# Mutating an antibody Fv against a bacterial structural protein

The target is a bacterial structural protein, or possibly one domain of it.

Target sequence: MENSQFTDRSLPRGIRNNNPGNIEKTGDAWQGLASVQPDSRFFTFSDPVYGVRALAKIIRNYRDRYGINTVQGIINRWAPPIENNTGAYVQAVASAVGVGPTEPLTWDAGQLRALVSSIIHHENGQQPYSMALIDDGISRAGWA

Starting Fv: VH: QVQLVQSGAELKKPGSSVKVSCKASGYTETVPYLNWVKQAPGQGLEWIGRIDILIAEAHYNQDFKDKATLTVDKSTNTAYMELSSLRSEDTAVYYCARSVKGVLVDWGQGTLVTVSS VL: DIQMTQSPSTLSASVGDRVTITCKASENIDNDLSWYQQKPGKAPKLLIYGASNLLTGVPSRFSGSGSGTDFTLTISSLQPDDFATYYCGQASYYGATFGQGTKVEVK

Binder residues carry H: or L: for the heavy or light chain, target residues have no prefix, and numbering is sequential along each chain. The site includes an arginine-rich patch (R9, R13, R16, R41), a helical surface bearing Y66, N76 and R77, and a loop from A79 to N84 with a hydrophobic P80–P81–I82 stretch.

Structures and outcomes alike are computed rather than measured, with each effect drawn from comparing predicted interfaces. Each mutant is made from the incumbent, the best design so far.

## 1. L:D30E

The prediction places L:D30E level with the starting design, which remains the incumbent. In CDR-L1, the aspartate forms salt bridges with R13 and R16. Glutamate pairs with R9 and R16 and still rests against R13, so this basic patch seems to accept either acid.

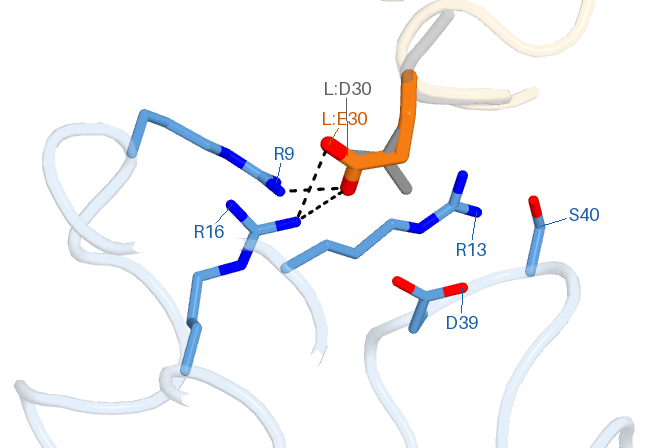
L:D30E beside R9, R13 and R16, with the old side chain gray, the new one orange and target residues blue. Here and below, any dashes link polar atoms that lie close in one sampled model; the text follows the consensus of the predictions, so the two can differ.

## 2. H:K101V

After H:K101V, the binder is expected to show a large loss in affinity, so lysine stays. This CDR-H3 residue lies against A79 and hydrogen-bonds to R41 through its backbone. A short, β-branched valine may disturb the loop, but the mutant yields no reliable bound structure in which to check that.

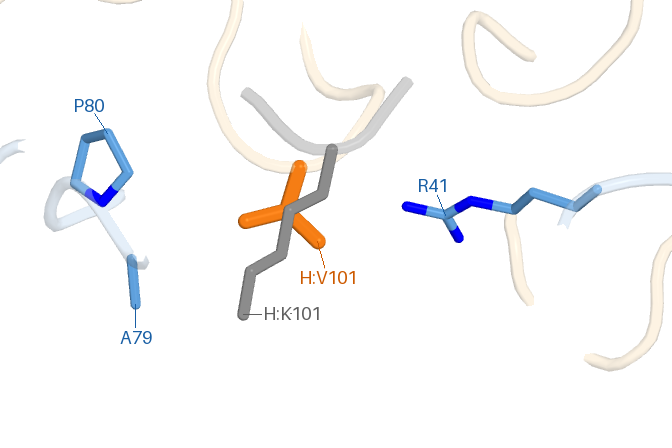
H:K101V with R41, A79 and P80.

## 3. L:L55I

According to the prediction, L:L55I binds about as well as the incumbent, and it is not kept. Both isomers sit against E83 from CDR-L2, so the position of the branch appears to matter little.

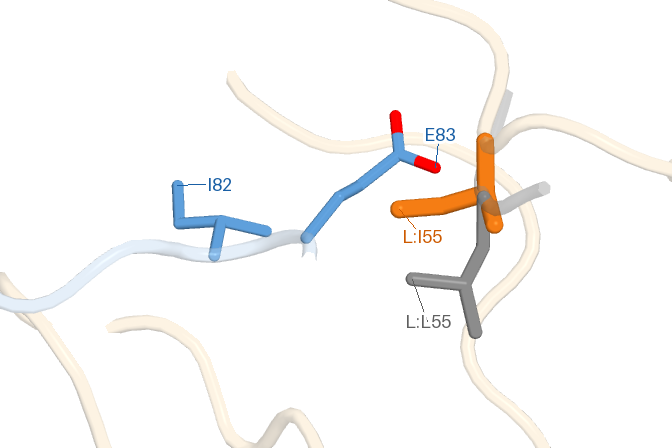
L:L55I beside I82 and E83.

## 4. L:I29V

L:I29V is modelled as an equally effective binder, leaving the incumbent in place. The CDR-L1 isoleucine only grazes R13 and S40, and valine grazes just S40. There is little contact here to lose.

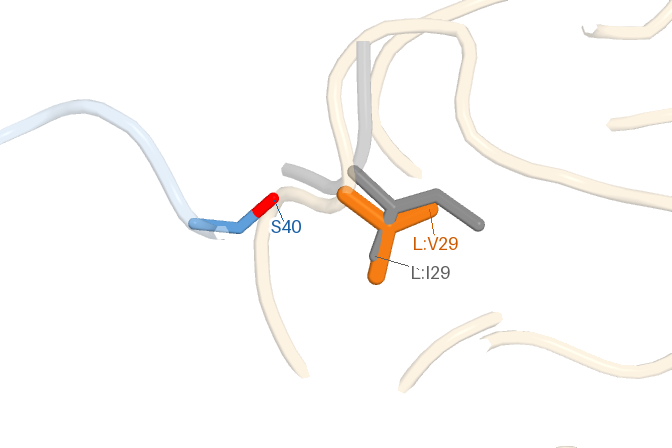
L:I29V near S40.

## 5. H:I55W

The calculation ranks H:I55W alongside the incumbent, so isoleucine stays. Tryptophan preserves this CDR-H2 position's contact with Y66 and extends to R65, while the L:Y93 backbone loses its hydrogen bond to E24. The larger surface brings no evident net benefit.

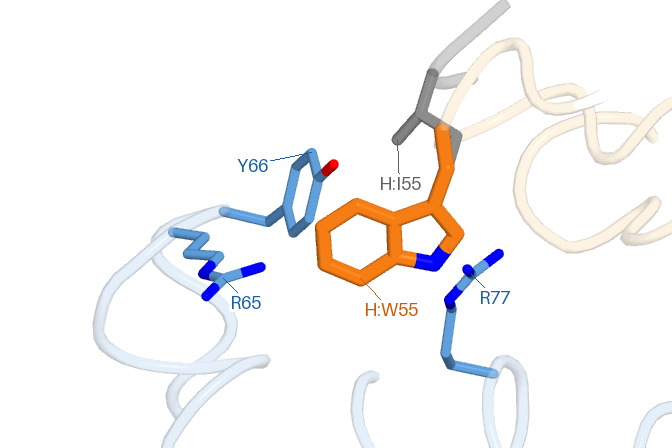
H:I55W with R65, Y66 and R77.

## 6. L:Y49Q

After L:Y49Q, predicted affinity is essentially unchanged, and so is the incumbent. This framework tyrosine leans on I82 and hydrogen-bonds to E83. Glutamine keeps only the I82 contact, suggesting that the hydrogen bond is dispensable.

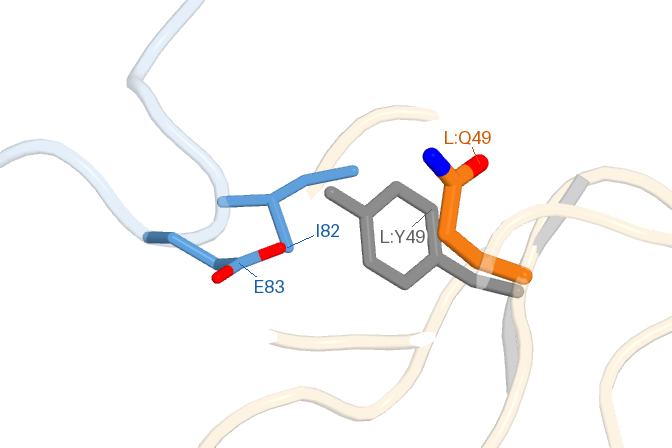
L:Y49Q beside I82 and E83.

## 7. H:P32N

H:P32N is predicted to bind far better and becomes the incumbent. The CDR-H1 proline makes no lasting contact, whereas asparagine hydrogen-bonds to the backbone of N76 and R77 and rests against R77. Carbonyls near a helix end often lack partners, and an amide can donate to them as proline cannot, which plausibly explains the gain.

The light chain adjusts too: L:D30 gains hydrogen bonds to S40 but loses its salt bridge to R16, and L:N31 bonds to R13.

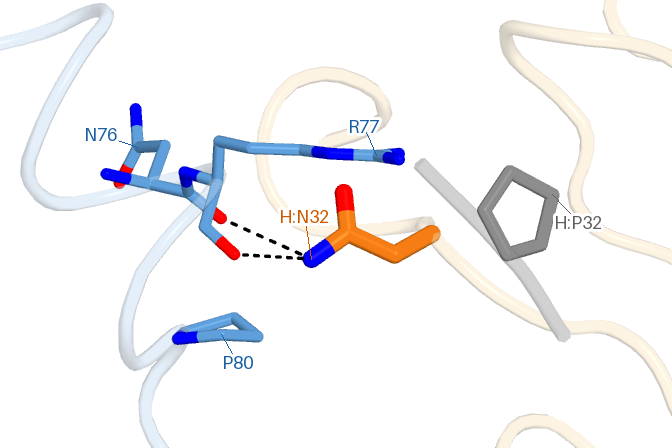
H:P32N with N76, R77 and P80.

## 8. L:L55H

As a variant of the new incumbent, L:L55H is computed to be an equally good binder and is set aside. Histidine replaces leucine's packing against E83 with a hydrogen bond to it. Either kind of contact apparently serves.

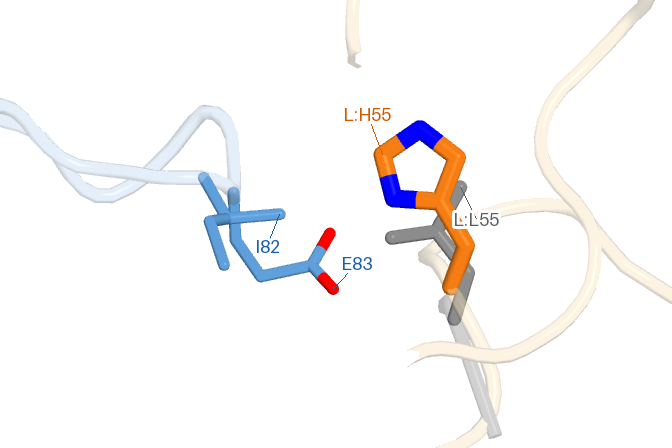
L:L55H beside I82 and E83.

## 9. H:Y27N

Modelling puts H:Y27N level with the incumbent, which stands. The CDR-H1 tyrosine just brushes N85, and asparagine brushes N84 instead. The position looks too peripheral for the ring to matter.

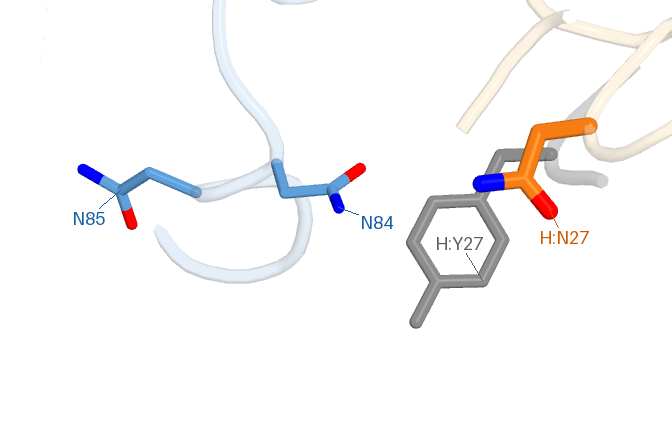
H:Y27N near N84 and N85.

## 10. H:D52Q

With H:D52Q, the binder is expected to lose affinity, so aspartate stays. This CDR-H2 residue forms a salt bridge with R77, while neutral glutamine finds no stable partner. H:N32 also loses its bond to the N76 backbone. New contacts from H:E29 and H:T30 to N76 apparently cannot make up for these losses.

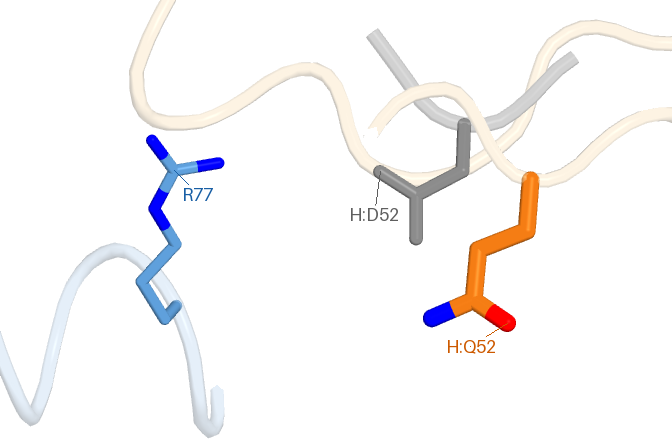
H:D52Q beside R77.

## 11. L:D30T

According to the prediction, L:D30T binds worse than the incumbent, and it is dropped. Here the aspartate pairs with R9 and R13 and hydrogen-bonds to S40, whereas threonine only packs against and hydrogen-bonds to R13. Since glutamate is tolerated in the starting design, negative charge is probably what counts, despite the nearby D39.

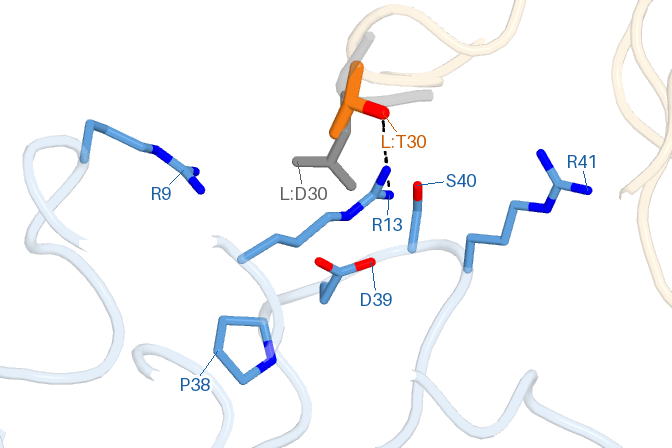
L:D30T with R9, R13, D39 and S40.

## 12. H:L54I

H:L54I is predicted to be an equivalent binder, so leucine remains. From CDR-H2, leucine lies across Y66 and R77, while isoleucine holds only R77. Elsewhere L:D30 regains its salt bridge to R16. Losing the Y66 contact seems tolerable in this setting.

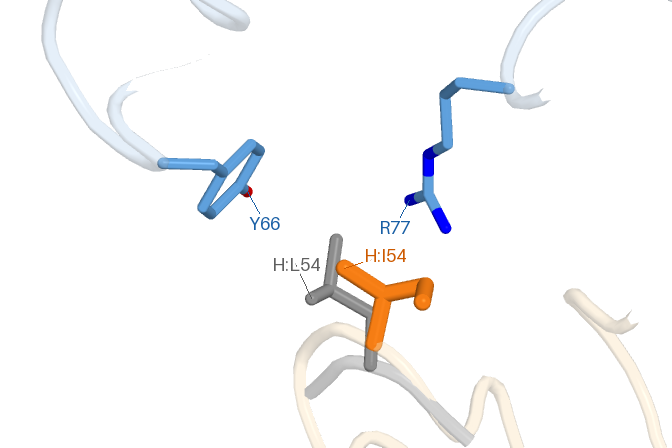
H:L54I beside Y66 and R77.

## 13. H:V100W

The calculation places H:V100W below the incumbent, and valine is retained. Both side chains meet P80 and I82 from CDR-H3, and tryptophan adds a hydrogen bond to the P80 backbone. However, H:T30 comes away from P80, H:N32 no longer packs against R77, and L:Y94 loses its bond to the T26 backbone. The bulky indole may cost its neighbours more than it contributes.

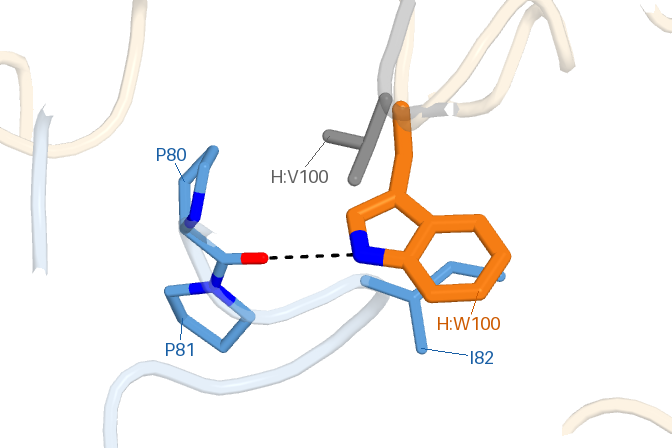
H:V100W with P80, P81 and I82.

## 14. L:S92Y

After L:S92Y, the binder shows a predicted gain in affinity, and the mutation joins H:P32N in the incumbent. The CDR-L3 serine hardly reaches E24 and R41. Tyrosine lies against R13, hydrogen-bonds to R9 and R16, and engages R13 and R41 through its backbone. A ring tipped with a hydroxyl likely suits arginines because it offers both a flat surface and an acceptor.

The pose also shifts: H:R50 gains a salt bridge with E24, while L:D30 loses its bridge to R13 and H:K101 its backbone bond to R41.

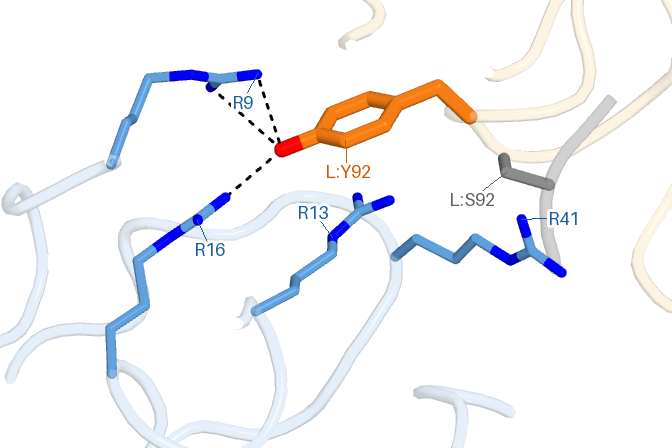
L:S92Y with R9, R13, R16 and R41, the old binder superposed on the new pose.

## 15. L:Y92F

L:Y92F is predicted to bind worse, so tyrosine stays. Without the hydroxyl, the ring settles against S40 and R41, and this residue's hydrogen bonds to the arginines disappear, as does the bridge from H:R50 to E24. This suggests that the hydroxyl anchors the arrangement and that a ring alone is insufficient.

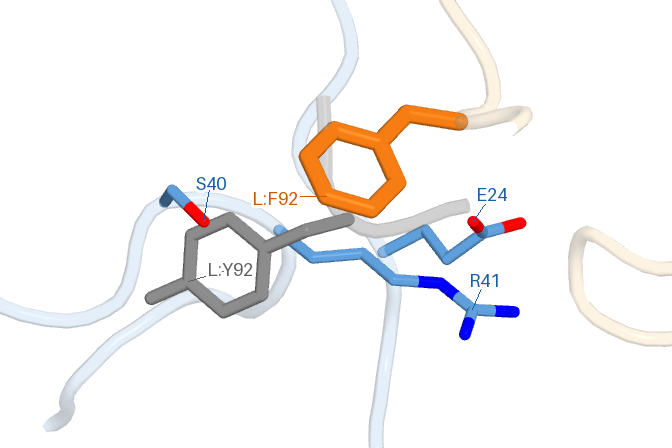
L:Y92F with E24, S40 and R41, the old binder superposed on the new pose.

## 16. H:L54A

H:L54A is modelled as a far weaker binder and is discarded. Alanine scarcely reaches Y66 and R77, both of which leucine covers. The salt bridge from H:D52 to R77 and the bond from H:N32 to N76 also go. Given that isoleucine is tolerated, hydrophobic bulk here probably helps hold R77 and its surroundings in place for polar partners.

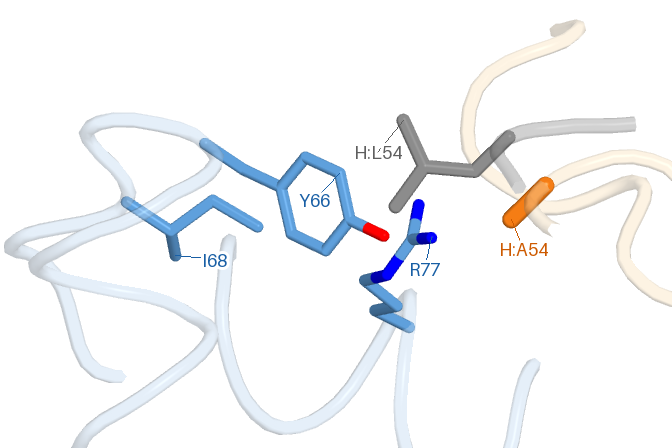
H:L54A with Y66, I68 and R77.

## 17. L:Y49T

The prediction places L:Y49T above the incumbent, and it is carried forward. In this background the tyrosine simply rests on I82, which the smaller threonine only skims. The contacts do not explain the gain. Together with the neutral result for glutamine, it does suggest that the ring is unnecessary.

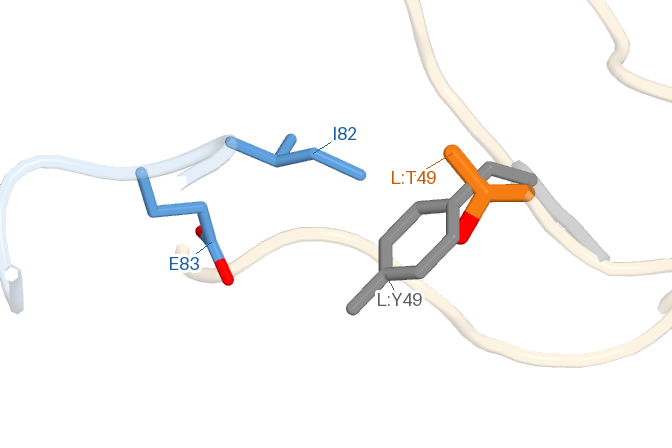
L:Y49T beside I82 and E83.

## The resulting design and what the target wants

The best design overall is H:P32N + L:S92Y + L:Y49T. It is predicted to bind far better than the starting Fv, and its interface is modelled with confidence.

Final Fv: VH: QVQLVQSGAELKKPGSSVKVSCKASGYTETVNYLNWVKQAPGQGLEWIGRIDILIAEAHYNQDFKDKATLTVDKSTNTAYMELSSLRSEDTAVYYCARSVKGVLVDWGQGTLVTVSS VL: DIQMTQSPSTLSASVGDRVTITCKASENIDNDLSWYQQKPGKAPKLLITGASNLLTGVPSRFSGSGSGTDFTLTISSLQPDDFATYYCGQAYYYGATFGQGTKVEVK

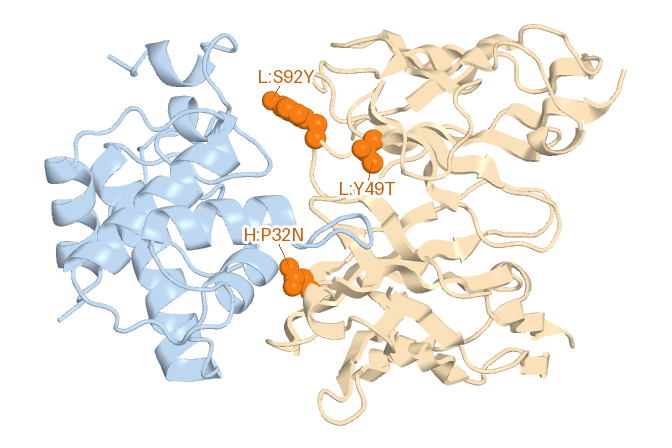
The final complex, with the target pale blue, the binder pale orange and the side chains that differ from the start as orange spheres.

Around R77, the predictions favor a combination of asparagine at H:32 to bond with the target backbone, aspartate at H:52 to pair with the charge, and leucine or isoleucine at H:54 for packing. At the arginine-rich patch, they favor an acid at L:30 and tyrosine at L:92. Along the A79–I82 stretch, they favor compact valine at H:100, threonine over tyrosine at L:49, and lysine at H:101, which in the final model touches A79 and pairs with E123.

H:27, H:55, L:29 and L:55 tolerate the substitutions tried, without benefit. The predictions argue against neutralizing H:D52 or L:D30, removing the L:Y92 hydroxyl or placing tryptophan at H:100, and most strongly against trimming H:L54 to alanine or replacing H:K101 with valine.